# Fitting a minibinder to an aromatic patch with a charged rim

How do you cover a greasy patch that has charges around its edge? That was the problem posed by this site on a rhodanese domain-containing protein from Pseudomonadota. Phenylalanines, a proline and a methionine lay among acidic side chains and an arginine, mostly on loops.

The target sequence: MGFKALLGRANTEIETISVDDAKDHLASKDVLFIDVRETQEVQNTGGLPGHVHVPRGFLEFIADPESPMHKPELSSGKRLVLYCASGGRSALAAKTLQDMGITDVCHIAGGYTAWVESGGPTE

The starting minibinder, 67 residues long: SREEELVRQIMESLRELVDNPAQLARYQRAFEALARQGEGELLRKFLAYFRRLVARKRAEEAQEGHQ

The two are predicted to dock like this:
Amino acid sequence: MGFKALLGRANTEIETISVDDAKDHLASKDVLFIDVRETQEVQNTGGLPGHVHVPRGFLEFIADPESPMHKPELSSGKRLVLYCASGGRSALAAKTLQDMGITDVCHIAGGYTAWVESGGPTE
Amino acid sequence: SREEELVRQIMESLRELVDNPAQLARYQRAFEALARQGEGELLRKFLAYFRRLVARKRAEEAQEGHQ
């Protein structure tokens, strides 16, 4: 299966929200922003306020309660709002989480790039 | 190095669990990054974790073959 076909399938099966919708969640205690970019990207640019960093390469292990890298925040019952730089990686990450049974997930259209272009706060 | 050997053993276990070459390459890069960071203790925990998953898979296959 090629990357383009994989991304197309993820986009039909996952929820995508706009940057404006994501901004409405900044004060919410019911939402957790998940940054799936690589460590260097986050170090270079910062991320969304309050984000949890979950690099794509460890996603399955961070989400799995039996794994040595598990982060209990991902099992907290909060809605997980994933983002990457531009939306591709986060769409695939959201699909992976759904396949693992973590269903209250969505991702941000246009990712961190769109967030910054819209004047969204960063940390 | 010890961390590089741990990554090799982790990948040996992962090849029993995962058939997708692109996925395996992604995991290899991730665990190699941990090795470069000197995360030997975490790598040992992952090796134990994956060995448990392989053991579960083998036990399940033996049960299916019994039926």

The structures were generated by a model, and every effect on binding was predicted from them rather than measured.

At the start, the binder's second helix set Y27, A30, F31 and L34 against the patch formed by target F58 and F61. Binder Y27 also hydrogen-bonded to target E60, and binder R26 lay near target R56. From the third helix, L42, K45, F46 and F50 covered target F61, P68 and M69, while Y49 hydrogen-bonded to target D64. The binder's own R56 formed a salt bridge with target E66.

Each mutant was made from the best design so far, the parent, and compared with it. Mutations were carried forward only when the mutant came out ahead.

## Q23→K + A30→W + F46→N

The predicted affinity for Q23→K + A30→W + F46→N showed a steep decline from the parent. Binder Q23 had grazed target E60, A30 had met target F58, and F46 had covered target F61, P68 and M69. The mutant could not be placed reliably. Crowding at position 30 and lost hydrophobic surface at 46 were both plausible causes.

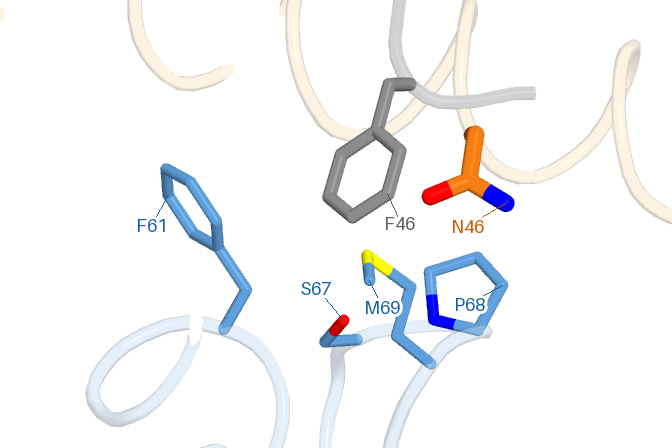
Binder F46→N near target F61, S67, P68 and M69, with the old side chain in gray, the new one in orange and target residues in blue. In every panel, a dashed line is a polar contact in that particular model; only those that persist from model to model count as bonds in the text.

## Y27→M

The computed binding call for Y27→M was a large loss. The tyrosine had rested against target E60 and F61 while hydrogen-bonding to E60, and without it no dependable complex emerged. Methionine offered neither a ring nor a hydroxyl, so either or both may have mattered.

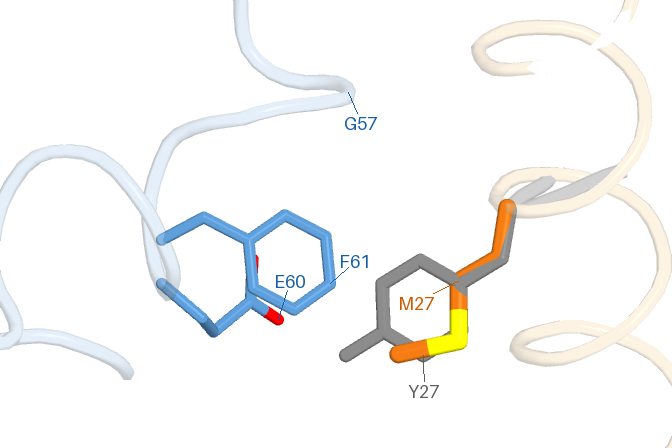
Binder Y27→M, overlaid on the parent's pose, with target G57, E60 and F61.

## N20→D + A30→G + F46→M

The modelled affinity conferred by N20→D + A30→G + F46→M far exceeded the parent's. Binder position 20, in a loop, made no steady contact before or after. G30 only brushed target F58, while M46 kept the phenylalanine's partners, target F61, P68 and M69. Meanwhile binder Y27 reached target G57, and binder F31 reached target M69.

Removing a methyl group and exchanging a rigid ring for a flexible chain may have let the helices settle more snugly, although no single mutation could take the credit. This mutant became the parent.

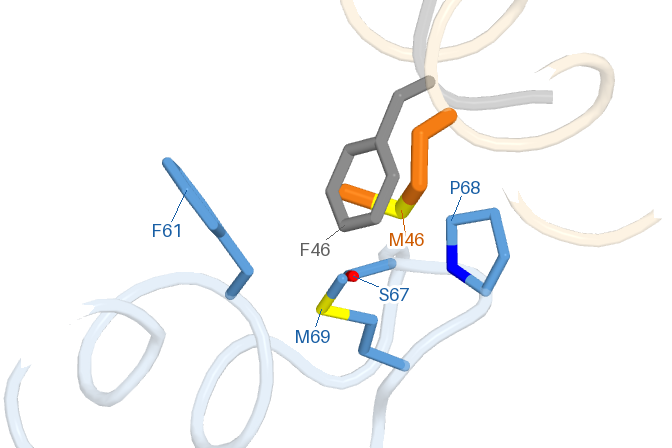
Binder F46→M with target F61, S67, P68 and M69.

## Y27→K + M46→S + R56→K

Consider Y27→K + M46→S + R56→K, which was predicted to worsen binding greatly. It replaced the binder's hydrogen-bond partner for target E60, its methionine against target F61, P68 and M69, and its salt-bridge partner for target E66. No trustworthy arrangement was found, perhaps because lysine and serine were poor substitutes for the nonpolar surface at 27 and 46.

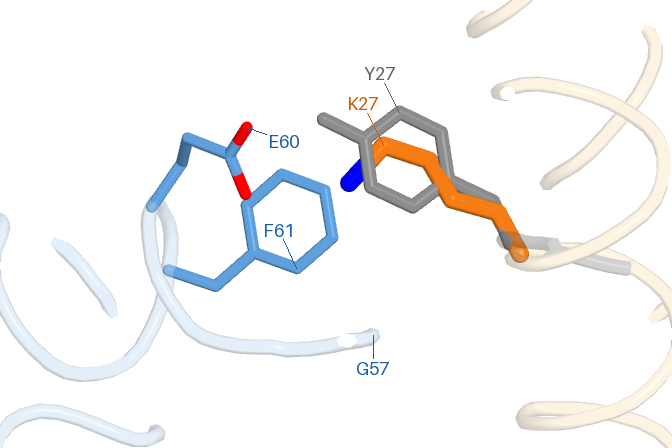
Binder Y27→K, overlaid on the parent's pose, with target G57, E60 and F61.

## R56→F

Now, when it came to the binder's R56→F, predicted binding got worse. The arginine had paired with target E66, whereas phenylalanine found no lasting contact. A neutral ring presumably had little to offer that carboxylate.

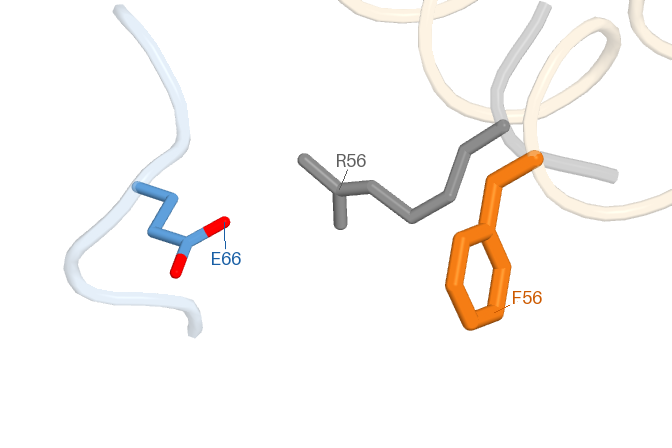
Binder R56→F with target E66.

## L34→I

The affinity forecast for L34→I was a decline from the parent. Both side chains lay against target F58, so the contacts did not explain it. Isoleucine's branch, closer to the backbone, may have suited the second helix less well.

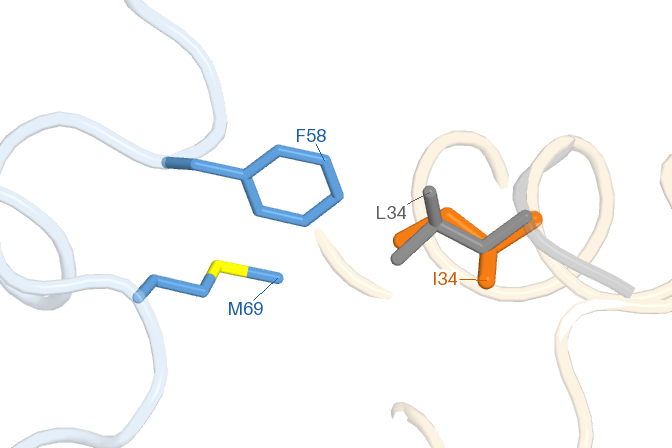
Binder L34→I with target F58 and M69.

## E12→S + G30→A + M46→F

For E12→S + G30→A + M46→F, the predicted binding call was a heavy loss. Position 12, on the binder's first helix, had no stable contact either way. A30 and F46 resumed their original contacts, but binder Y27 lost target G57 and binder F31 lost target M69.

Since binder D20 was still present, this reversal suggested that the earlier gain had come from position 30, position 46 or the two together.

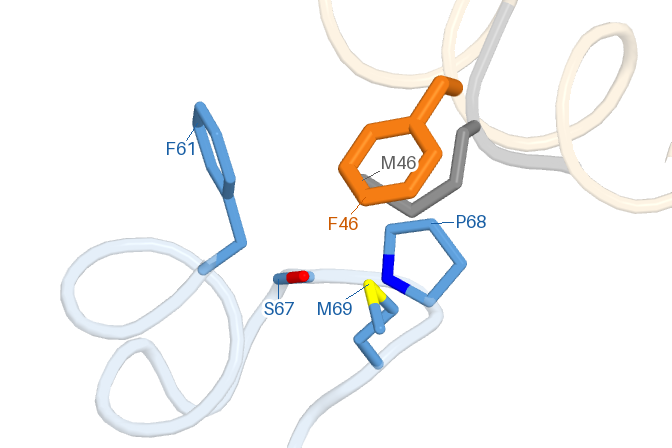
Binder M46→F with target F61, S67, P68 and M69.

## Q23→N + F31→L + F50→L

The expected affinity with Q23→N + F31→L + F50→L trailed far behind the parent's. Binder L31 kept target F58 but lost F61 and M69, L50 scarcely reached target F61, and position 23 shifted its glancing contact from target E60 to target R56.

Binder R26 gained a hydrogen bond to the target's R56 backbone, contact with G57 and a salt bridge to E60. These apparently could not make up for the lost aromatic packing.

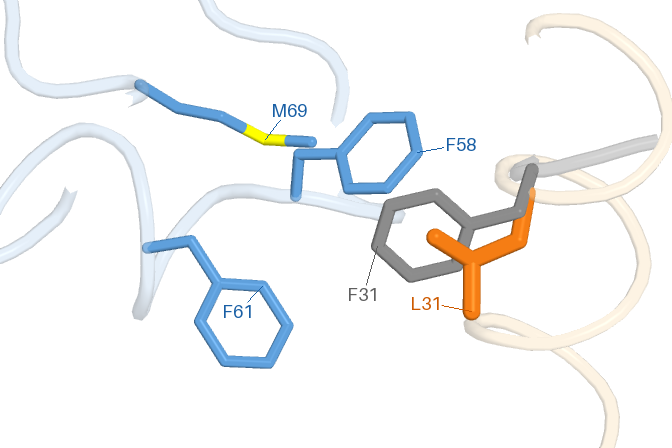
Binder F31→L with target F58, F61 and M69.

## M46→Y

Take M46→Y, which sharply worsened modelled binding. Methionine had nestled against target F61, P68 and M69, but the tyrosine mutant had no reliable placement. Phenylalanine had been accommodated here alongside binder A30, so the trouble may have included burying a hydroxyl as well as fitting a ring.

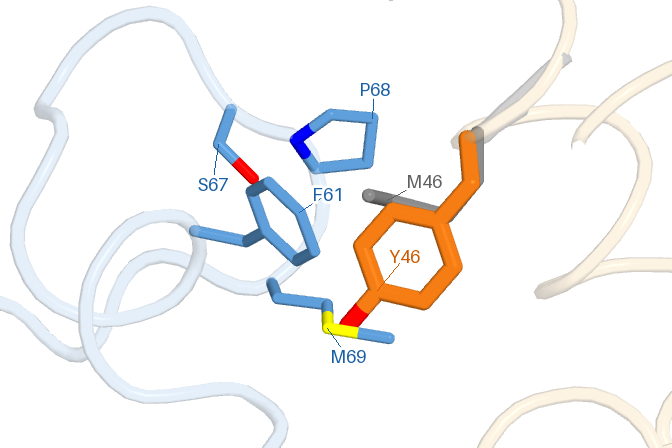
Binder M46→Y, overlaid on the parent's pose, with target F61, S67, P68 and M69.

## F31→W

With F31→W, computed binding got worse. Tryptophan touched target F58, F61 and M69 just as phenylalanine had, leaving no obvious explanation in the contacts. The larger ring may have fitted the same space less comfortably.

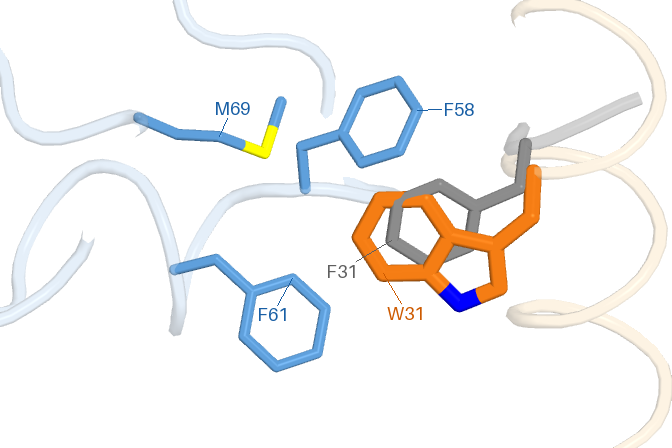
Binder F31→W with target F58, F61 and M69.

## R56→N

The affinity prediction for the binder's R56→N was a decline from the parent. Short, neutral asparagine lost the salt bridge to target E66, and a new hydrogen bond from binder Q23 to target E60 did not compensate. Both a ring and a polar amide had now fallen short here, pointing to arginine's charge and reach.

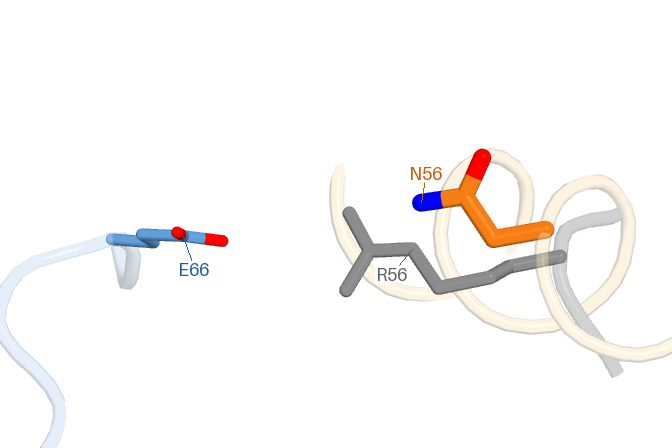
Binder R56→N with target E66.

## Y27→W + F31→Y + L42→T

The modelled binding call for Y27→W + F31→Y + L42→T was a large loss. Binder W27 still hydrogen-bonded to target E60 and met F61, but no longer reached G57. Binder Y31 lost target M69, and T42 only skimmed that methionine. Keeping the hydrogen bond was not enough, possibly because the nonpolar cover had loosened.

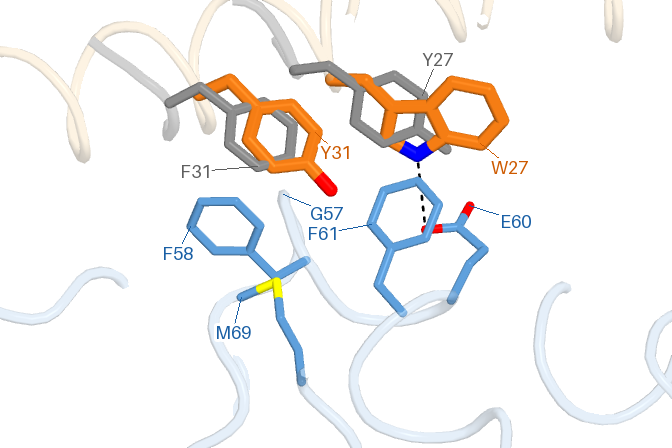
Binder Y27→W + F31→Y with target G57, F58, E60, F61 and M69.

## F31→H + L34→A + R56→L

The predicted affinity conferred by F31→H + L34→A + R56→L fell far below the parent's. Binder H31 retained only target F58, which A34 also still touched, and L56 gave up the salt bridge. Binder Y27 and Y49 lost target G57 and E66, respectively. Both the greasy center and the rim were disturbed, so the cost could not be assigned to one mutation.

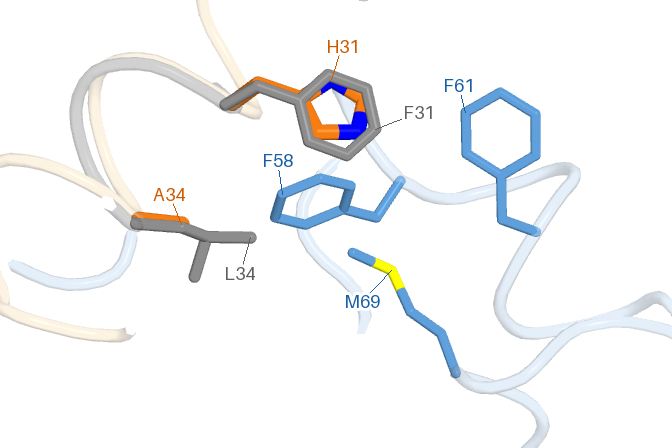
Binder F31→H + L34→A with target F58, F61 and M69.

## Q23→N + L34→F + R52→N

Consider Q23→N + L34→F + R52→N, which was expected to weaken binding severely. Binder positions 23 and 52 lost faint contacts with target E60 and E66. F34 reached past target F58 to M69, while binder F31 and L42 lost that methionine, as though the new ring had displaced them. Binder R26 gained hydrogen bonds to the backbone of target R56 and G57 and leaned on G57, which binder Y27 no longer met.

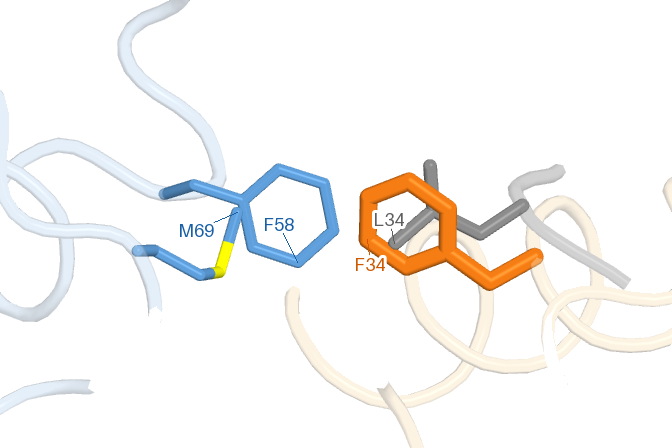
Binder L34→F with target F58 and M69.

## L42→V + M46→V + R52→Y

When it came to L42→V + M46→V + R52→Y, predicted binding got much worse. Binder L42 and M46 had both lain against target M69, and R52 had grazed target E66. The mutant's position remained uncertain. Valine, shorter and less favorable in a helix, may have left the third helix's face poorly filled.

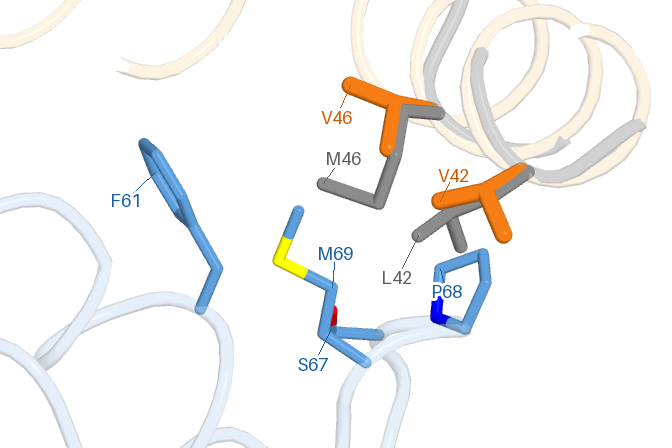
Binder M46→V + L42→V, overlaid on the parent's pose, with target F61, S67, P68 and M69.

## G30→F

The computed affinity for G30→F marked a steep decline from the parent. Where glycine had hardly met target F58, phenylalanine contacted F58, F61 and M69, but binder F31 lost target M69. The added ring probably competed with its neighbor, so more contact at one position did not mean a better fit.

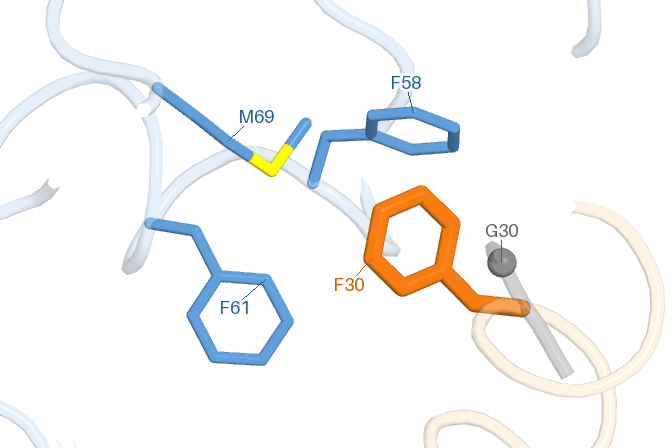
Binder G30→F with target F58, F61 and M69.

## F31→I + L42→T + K45→F

The binding call for F31→I + L42→T + K45→F was a large predicted loss. Binder F31 had spanned target F58, F61 and M69, with L42 also against M69 and K45 against target P68. No convincing complex was obtained. Reduced hydrophobic cover at 31 and 42 was one possible reason, though the new ring at 45 could have contributed.

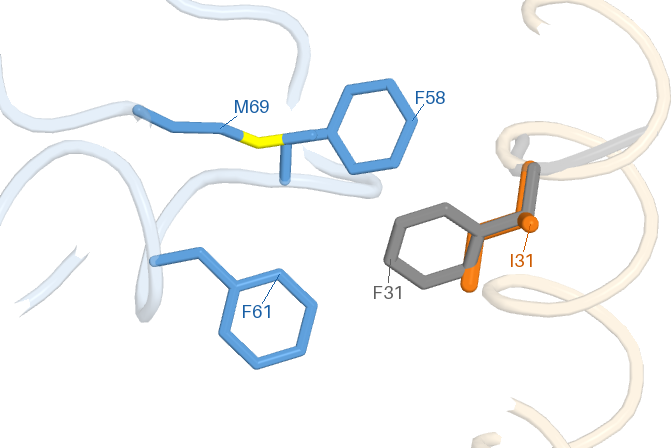
Binder F31→I, overlaid on the parent's pose, with target F58, F61 and M69.

## R2→E

The modelled affinity conferred by R2→E roughly equalled that of the parent, which was retained. This position on the binder's first helix made no persistent target contact with either charge, which probably explained the indifference.

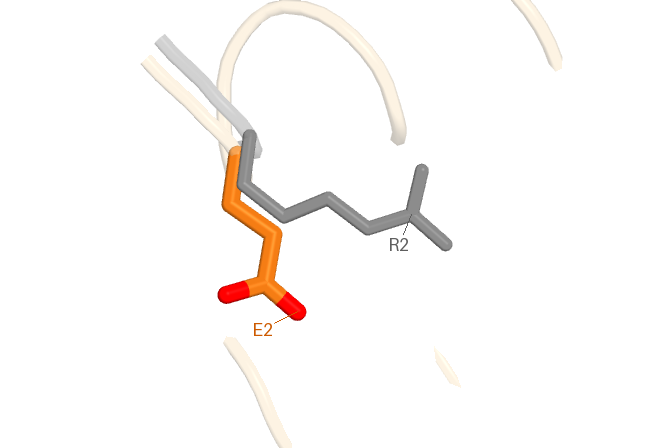
Binder R2→E, with no target residue close enough to draw.

## R26→M

Consider R26→M, which was predicted to improve binding. The binder's arginine had held a positive charge close to target R56. Methionine instead lay against target R56 and G57, and binder Q23 gained a hydrogen bond to target E60. The neutral chain likely relieved repulsion while supplying a surface to rest against the loop. This mutation was kept.

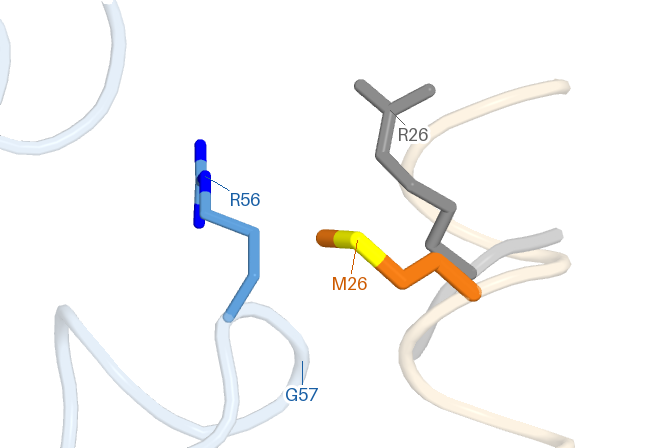
Binder R26→M with target R56 and G57.

## What the predictions favored

The best design carried N20→D + R26→M + A30→G + F46→M. Its predicted binding was far better than the starting design's, and its interface was modelled with confidence.

Its sequence: SREEELVRQIMESLRELVDDPAQLAMYQRGFEALARQGEGELLRKMLAYFRRLVARKRAEEAQEGHQ

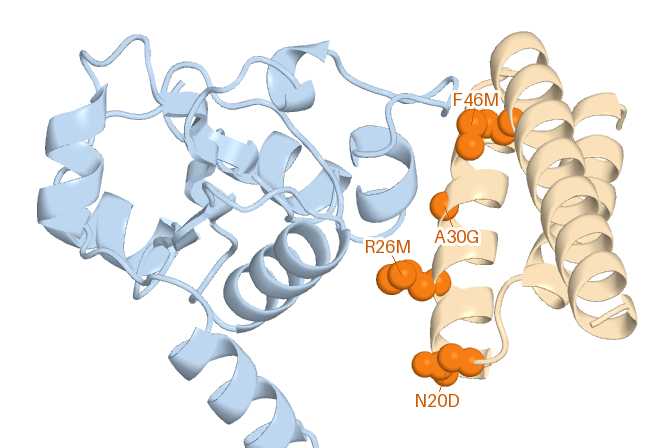
The whole final complex, with the target in pale blue, the binder in pale orange and side chains that differ from the start as orange spheres.

So what did this target want? On the binder's second helix, the predictions favored tyrosine at 27, combining a ring against target F61 with a hydrogen bond to target E60. They preferred phenylalanine at 31, spanning target F58, F61 and M69, and leucine at 34 against target F58. Glycine at 30 and a flexible methionine at 46 were favored as a pair, the methionine meeting target F61, P68 and M69.

At the rim, they favored a neutral, hydrophobic side chain at binder 26 beside target R56, and arginine at binder 56 opposite target E66. Binder Q23 and Y49 supplied hydrogen bonds, and L42, K45 and F50 completed the packing, although none of these was tested alone.

The predictions argued against a bulky ring at binder 30, tyrosine at 46, giving up the tyrosine at 27 or the salt bridge at 56, and placing a positive charge beside the target's arginine. Even conservative swaps at 31 and 34 carried a predicted cost, suggesting that this patch needed hydrophobic side chains of a particular shape.